Student: The target is a cupin domain-containing protein.

Target sequence: MSATAPKLAEVFAVLNPDLSVSTVPVTPSIYTDLDTNFDHFKGRVLISEYAFATDWPTWERHPAGDEVVVLLAGRVEMVLRTAEGDASICLDQPGKYVVVPAGTWHTAKTSVPTRMLFVTPGEGTENRTEL

Starting minibinder sequence: SRPATPEEKKEIRKQVAEIKAKLLELAKDKPEDSEAVKIILDRFVKTALAGNTESNTWKMFFMTRLLMQIAAGHSKEFQALITKAISLIFRLVD

Modelled complex:
């Protein structure tokens, strides 16, 4: 076997409803590939890696299931909007993670280069700049 | 927040175009990033204007993440412009 293993930030993995895995190269048009080729992400889970170095300008929620967010590098404050108010969860060591319950609006805050691994049920995902 | 009026959307599109020009200049020494920012921002605006459908919402989520990914490798000025552009583009959604 001579193939070089891909880096997650360069090639995402999609877990299909039958538990098989498809891989998808990250290009500027990946949003079309993922939407068109995966039935609007019905029953699919995206395994991805993203870097960022500033607060997210948006809140997100994923109604189709729980999301796992794992810190790979840097540090981040994950903010979850719960029925009791906003909960802040600091991830400050590689390997720390948070489970974002299905349908929970969340965002991320940081001031340093940060990389995270995401395991995201993608169907019905929503983004807003304000809640 | 309420949908932007047609007049507000025209002004927002002008501001995004101005931010795009600044971003392309700031990233001129990294042509792959410059090209990616151009492609993604152009498509992001089109997607926002096309309507608030489940498919478009999912695309906007991903385009946000891609832009933030690119910005992480650039200056604080670049990062601020990217977040400003994303926030403005979301105002184009009805």
């Amino acid at each position: 076997m001579s193939a070089t293993a891909p880096k997650l930030a360069e090639v995402f993995a999609v877990l299909n409803p039958d538990l098989s895995v498809s891989t998808v190269p990250v290009t500027p048009s990946i949003y079309t590939d993922l939407d068109t080729n995966f039935d609007h992400f019905k029953g699919r889970v995206l395994i991805s890696e993203y870097a960022f170095a500033t607060d997210w300008p948006t809140w997100e929620r994923h109604p189709a299931g729980d999301e796992v967010v794992v810190l790979l590098a840097g540090r981040v404050e994950m903010v979850l909007r719960t029925a009791e108010g906003d909960a802040s969860i600091c991830l400050d060591q590689p390997g720390k993670y948070v489970v974002v319950p299905a349908g929970t609006w969340h965002t991320a805050k940081t001031s340093v280069p940060t990389r995270m691994l995401f395991v995201t049920p993608g169907e019905g995902t929503e983004n807003r700049t304000e809640l | 927040s309420r949908p932007a009026t047609p007049e507000e959307k025209k002004e927002i599109r002008k501001q995004v175009a101005e931010i795009k020009a600044k971003l392309l200049e700031l990233a001129k020494d990294k042509p792959e990033d410059s090209e990616a920012v151009k492609i993604i921002l152009d498509r992001f605006v089109k997607t926002a204007l096309a309507g608030n459908t489940e498919s478009n919402t999912w695309k906007m989520f991903f385009m946000t993440r891609l832009l933030m990914q690119i910005a992480a490798g650039h200056s604080k000025e670049f990062q601020a412009l990217i977040t400003k552009a994303i926030s403005l583009i979301f105002r184009l959604v009805d």

All structures and binding effects here are predicted by computation, not measured in a laboratory.

How would you summarise the effect on binding of the binder mutant Arg65→Ile/Gln79→Met?

Tutor: Predicted binding is greatly reduced. Arg65, on the binder's third helix, lies against the target's Tyr50, Trp56 and Phe118 and forms a salt bridge with its Glu60. Isoleucine keeps only Tyr50. On the fourth helix, Met79 adds target Phe52 and Ala53 to glutamine's contact with Thr54, while binder Gln69 lets go of target Ala51. Losing arginine's reach and charge is a likely cause, though the two replacements are not separated.

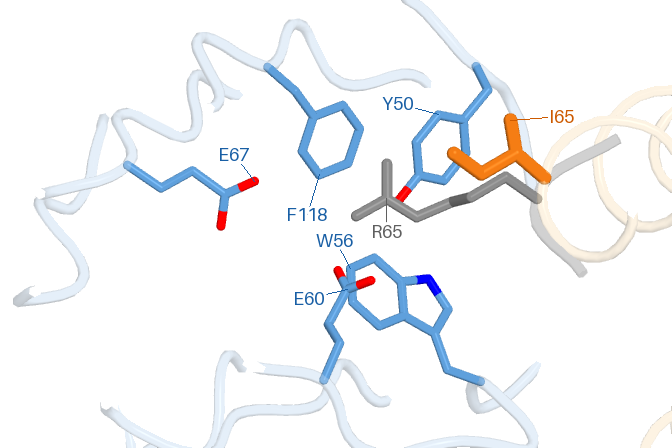
Arg65→Ile, with the old side chain gray, the new one orange, and target residues including Tyr50, Trp56 and Glu60 blue. The close-ups each come from a single predicted structure, whose polar contacts are dashed; only those that persist from model to model count as bonds in the text.

Student: Does Arg43→Gly/Arg65→Tyr improve recognition of the target?

Tutor: No, predicted recognition worsens. Arg43, on the second helix, rests against target Tyr31 and hydrogen-bonds to it, whereas glycine hardly reaches it. Tyr65 still meets target Tyr50 but gives up Trp56, Phe118 and the Glu60 salt bridge. Either replacement could be responsible.

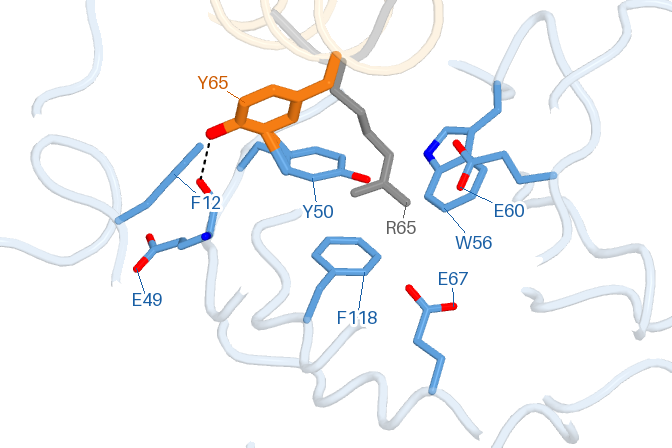
Arg65→Tyr beside target Tyr50, Trp56, Glu60 and Phe118.

Student: True or false: Met60→His/Met68→Arg would cost the binder some binding.

Tutor: True, and the predicted loss is large. On the third helix, position 60 only grazes target Asn127 with either side chain. Met68 sits against target Phe52, Trp56 and Pro57, and arginine trades Phe52 for a salt bridge with Glu60. Binder Thr57 and Thr83 also lose contacts. These changes do not reveal which replacement does the damage.

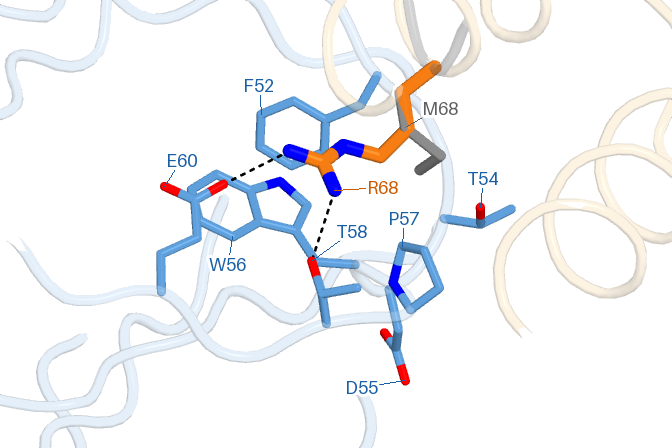
Met68→Arg among target Phe52, Trp56, Pro57 and Glu60.

Student: Is complex formation favoured or disfavoured by Ala36→Pro/Arg43→Asp?

Tutor: Favoured, by prediction, so this mutant becomes the parent sequence, the basis for further replacements and comparisons. On the second helix, Pro36 settles against target Pro28, which alanine only brushes, while binder Ile40 loses that contact. Asp43 keeps arginine's packing and hydrogen bonding with target Tyr31, so a positive charge seems unnecessary there. The meeting of the proline rings may help, but the gain belongs to the pair.

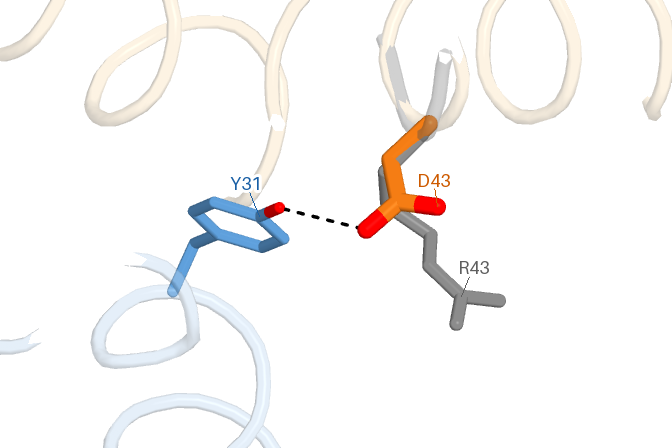
Arg43→Asp next to target Tyr31.

Student: True or false: the Leu66→Tyr/Ile86→Arg mutant binds less tightly than the parent sequence.

Tutor: True, it is expected to bind far less tightly. Leu66, on the third helix, touches target Ile30 and Tyr31. Tyrosine keeps Ile30 but leaves Tyr31 for Val26, Thr27 and Pro28. On the fourth helix, Arg86 meets target Pro57 as isoleucine does, but binder Met68 loses that proline. A bulky ring at 66 or a charge at a nonpolar contact could each disturb the fit.

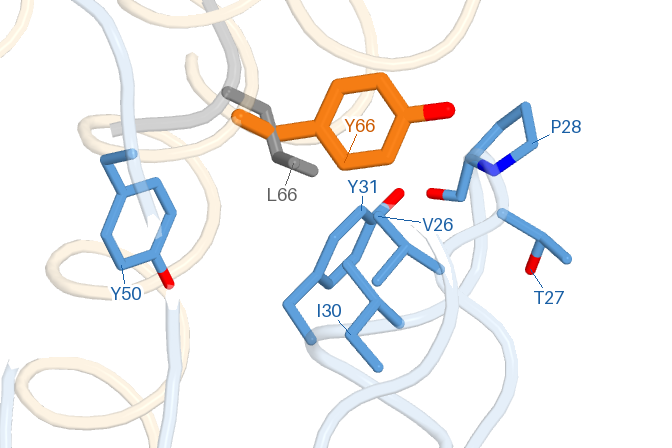
Leu66→Tyr near target Val26, Pro28, Ile30 and Tyr31.

Student: Does Arg65→Gln make the binder stickier to the target?

Tutor: No, it is modelled as less sticky. Glutamine keeps target Tyr50, but the Glu60 salt bridge becomes a hydrogen bond, and contact with Trp56 and Phe118 disappears. Binder Lys59 also loses a salt bridge to target Asp35. This lone replacement suggests that polarity is not enough at 65, and that arginine's length and charge matter.

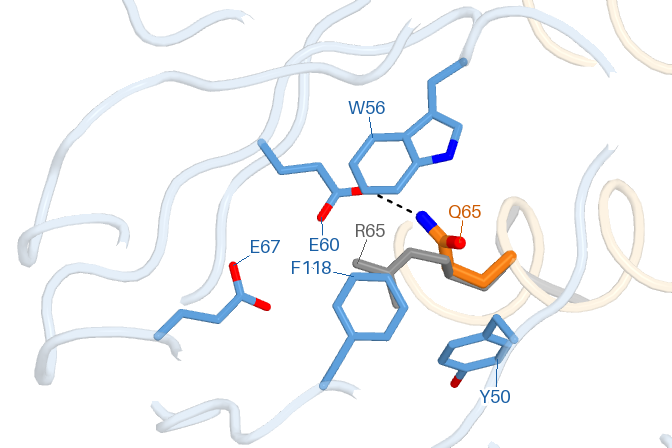
Arg65→Gln with target Tyr50, Trp56, Glu60 and Phe118.

Student: What is the binding consequence of Phe62→Ile?

Tutor: Predicted binding is enhanced, and Ile62 enters the parent sequence. At this third-helix position, both side chains touch target Tyr31 and Leu34, though only phenylalanine reaches Leu46. Nearby, binder Trp58 gains target Leu34, binder Phe61 gains target Asn127, and Arg65 adds a salt bridge to target Glu67, while some other contacts lapse. The smaller hydrophobic side chain may let its neighbours seat better.

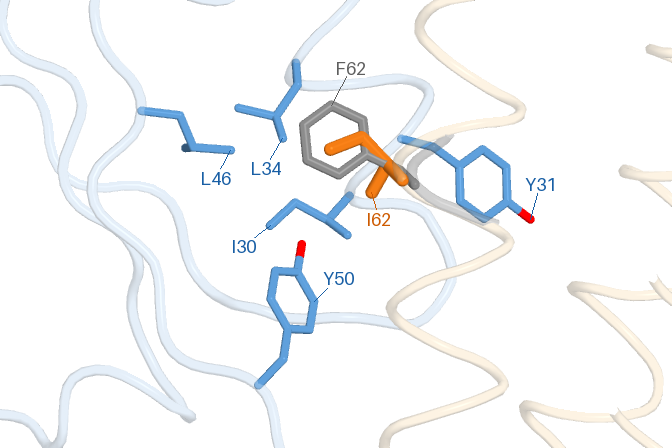
Phe62→Ile beside target Tyr31, Leu34 and Leu46.

Student: Does Lys59→Asn/Phe61→Thr confer better recognition?

Tutor: No, computed recognition is essentially unaffected, and the parent sequence stays. On the third helix, Asn59 keeps target Tyr31 but drops Asp35. Thr61 keeps target Thr125, loses the ring's contacts with Glu60 and His62, and hydrogen-bonds to Asn127. Binder Ser55 and Thr57 gain hydrogen bonds too, so new polar interactions may offset the lost packing.

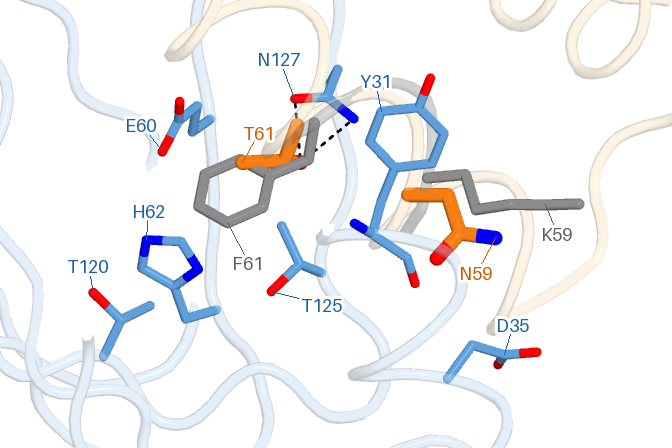
Lys59→Asn/Phe61→Thr with target Tyr31, Asp35, His62 and Asn127.

Student: True or false: Ile62→Leu/Leu66→Met would sacrifice some binding.

Tutor: False; predicted binding is retained, though without a gain to carry forward. Leu62 covers target Tyr31 and Leu34 just as isoleucine does. Met66 keeps target Ile30 and exchanges Tyr31 for Val26. Both positions remain hydrophobic and moderate in size, which probably explains the tolerance.

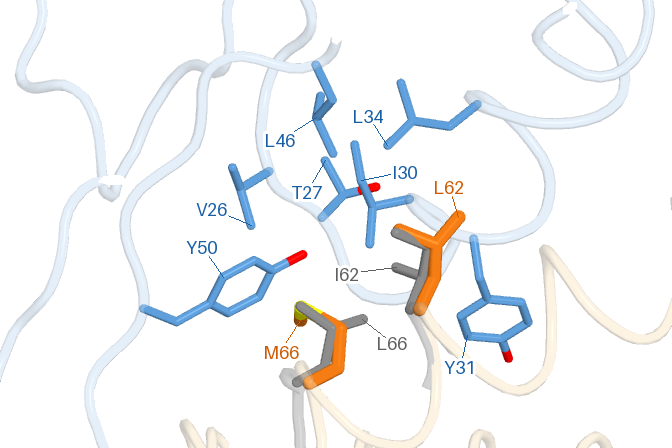
Ile62→Leu/Leu66→Met near target Val26, Ile30, Tyr31 and Leu34.

Student: Does Ile86→Val favour or disfavour complex formation?

Tutor: Neither, according to the prediction, so Ile86 stays. Valine is a carbon shorter but still rests on target Pro57. Binder Arg65 loses its salt bridge to target Glu67 at no evident cost, which suggests that this particular bridge is dispensable.

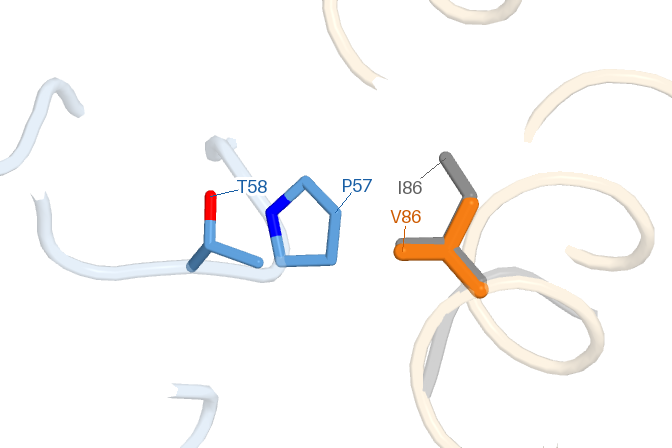
Ile86→Val beside target Pro57 and Thr58.

Student: True or false: the Thr57→Arg/Gln69→Asn mutant holds the target less tightly than the parent sequence does.

Tutor: False; it is predicted to bind more tightly, and both third-helix replacements are carried forward. Thr57 only skims the target, whereas Arg57 lies against its Glu126. The charges are complementary, although no salt bridge appears. Asn69 preserves glutamine's hydrogen bonds to the backbone of target Ala51, while its packing shifts from Ala51 to Tyr50. Either change, or both, could supply the gain.

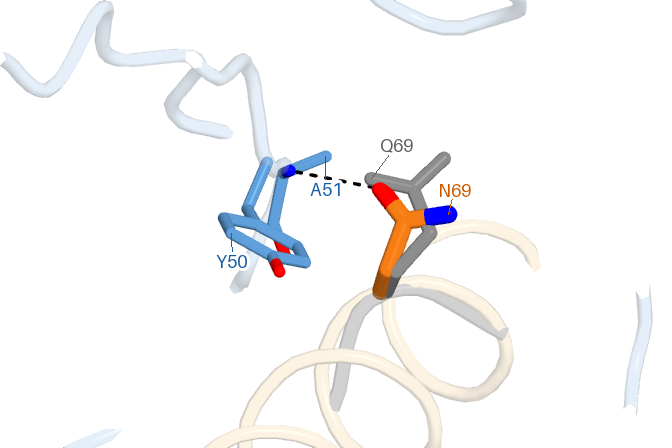
Gln69→Asn with target Tyr50 and Ala51.

Student: Is the binder any stickier with Trp58→Leu/Ile62→Leu?

Tutor: No, it is modelled as about equally sticky, and neither replacement is kept. Trp58, on the third helix, spreads over target Leu34, Asp35, Phe41, Gly122 and Thr125 and hydrogen-bonds to the Leu34 backbone. Leucine retains just Asp35 and Phe41. Leu62 maintains target Tyr31 and Leu34, and binder Leu66 picks up target Tyr50. The contacts do not really explain why removing tryptophan costs so little.

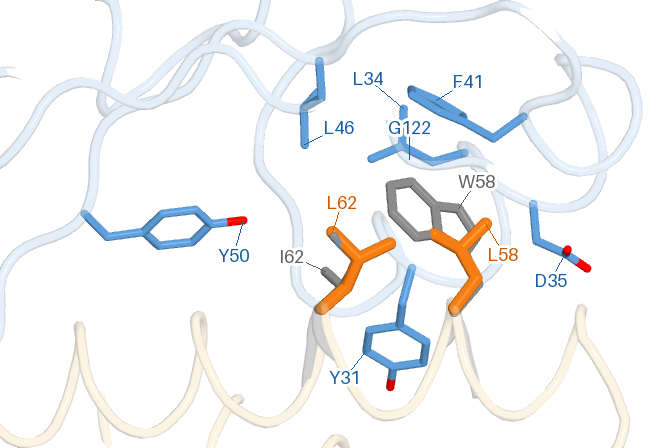
Trp58→Leu/Ile62→Leu among target Tyr31, Leu34, Asp35 and Phe41.

Student: How would you sum up Phe61→His/Met68→Arg?

Tutor: Predicted binding is about unaltered, so the parent sequence stands. His61 keeps target Glu60 and Thr125, loses His62 and hydrogen-bonds to Asn127. Arg68 keeps target Trp56 and bridges to Glu60, giving up Phe52 and Pro57. Binder Glu54 loses its contact with target Gly124, but also escapes the like charge of Glu123. Arg68 is therefore tolerable here, and the earlier large loss may reflect His60 or the different parent sequence.

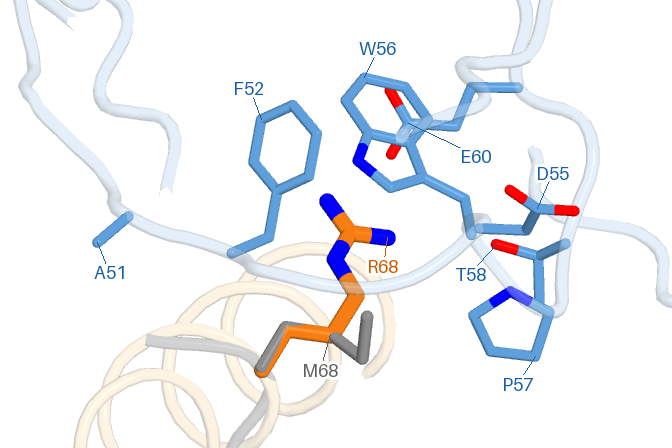
Met68→Arg near target Phe52, Trp56, Pro57 and Glu60.

Student: Does Met68→Gln/Phe90→Tyr improve recognition?

Tutor: No, expected recognition is much the same, and the parent sequence is unchanged. Gln68 holds target Pro57 but loses Phe52 and Trp56, so methionine's contact with those rings seems inessential. On the fourth helix, Tyr90 meets target Thr58, Asn127 and Thr129 as phenylalanine does, with no new hydrogen bond to the target from its hydroxyl.

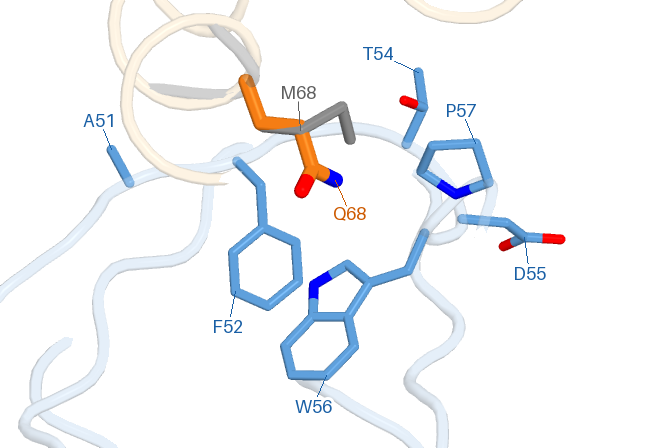
Met68→Gln beside target Phe52, Trp56 and Pro57.

Student: True or false: Trp58→Phe/Gln79→Ala would cost some binding.

Tutor: False; computed binding holds steady, and the mutant is not adopted. Phe58 keeps target Leu34, Asp35, Phe41 and Gly122, but loses Thr125 and lacks tryptophan's ring NH for the backbone hydrogen bond. Position 79 is at the fringe of target Thr54 either way. A smaller hydrophobic side chain again appears sufficient at 58.

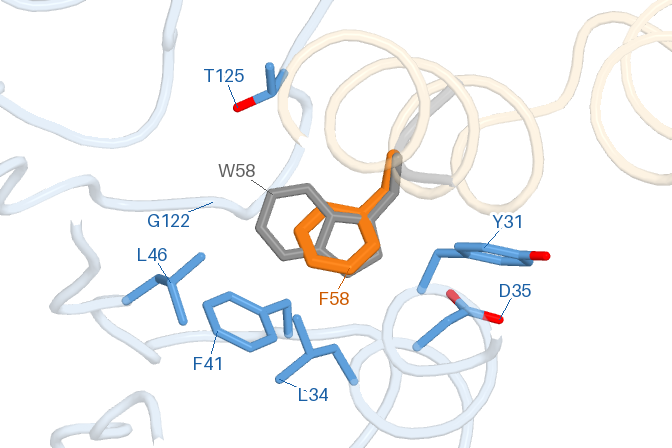
Trp58→Phe with target Leu34, Asp35, Phe41 and Gly122.

Student: Is complex formation favoured or disfavoured by Asn69→Leu?

Tutor: Disfavoured in the prediction, so Asn69 stays. Leucine lies against target Tyr50 and Ala51, and the backbone-to-backbone hydrogen bond with Ala51 survives. Its side chain, however, cannot make asparagine's hydrogen bond to that same backbone. The added nonpolar contact apparently fails to compensate.

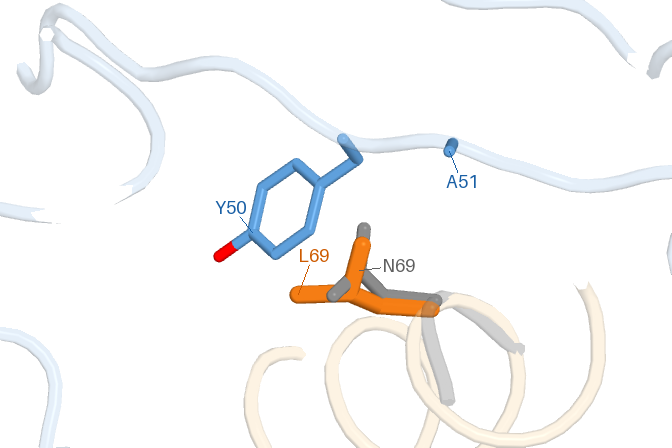
Asn69→Leu next to target Tyr50 and Ala51.

Student: Which design ranks highest overall?

Tutor: The one carrying Ala36→Pro/Arg43→Asp/Thr57→Arg/Phe62→Ile/Gln69→Asn. It ranks far above the starting sequence, and its interface is predicted with confidence.

Final sequence: SRPATPEEKKEIRKQVAEIKAKLLELAKDKPEDSEPVKIILDDFVKTALAGNTESNRWKMFIMTRLLMNIAAGHSKEFQALITKAISLIFRLVD

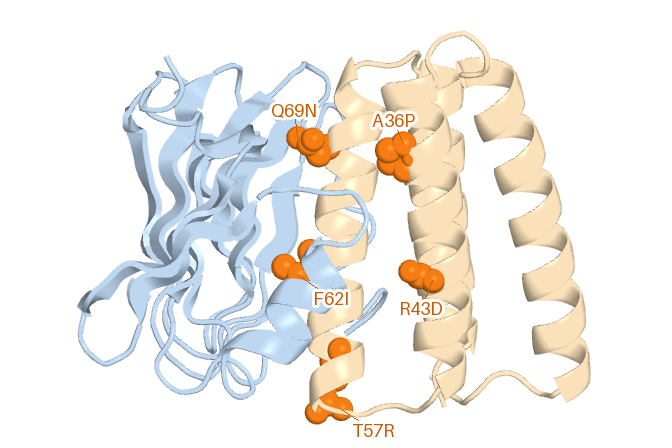
The final complex, with the target pale blue, the binder pale orange, and side chains that differ from the start as orange spheres.

Student: What does this target want from a binder?

Tutor: The predictions favour an interface built around the binder's third helix, and single replacements give the clearest evidence. Position 65 prefers arginine, which pairs with target Glu60 while lying against Tyr50 and Phe118. Position 69 prefers an amide that can hydrogen-bond to the backbone of target Ala51. Position 62 does better with isoleucine than phenylalanine against target Tyr31 and Leu34, and leucine seems to serve too.

Paired replacements support Pro36 with Asp43, facing target Pro28 and Tyr31, and Arg57 with Asn69. Moderate hydrophobic side chains suit positions 66 and 86, with leucine or methionine at the first and isoleucine or valine at the second. In the combinations tried, 58 accepts smaller hydrophobic residues, 61 and 68 can take polar ones, and 90 accepts tyrosine.

The predictions argue against replacing Arg65 or removing the side-chain hydrogen bond at 69. They also strongly disfavour Tyr66 with Arg86, and His60 with Arg68, although neither loss can be pinned on a single residue.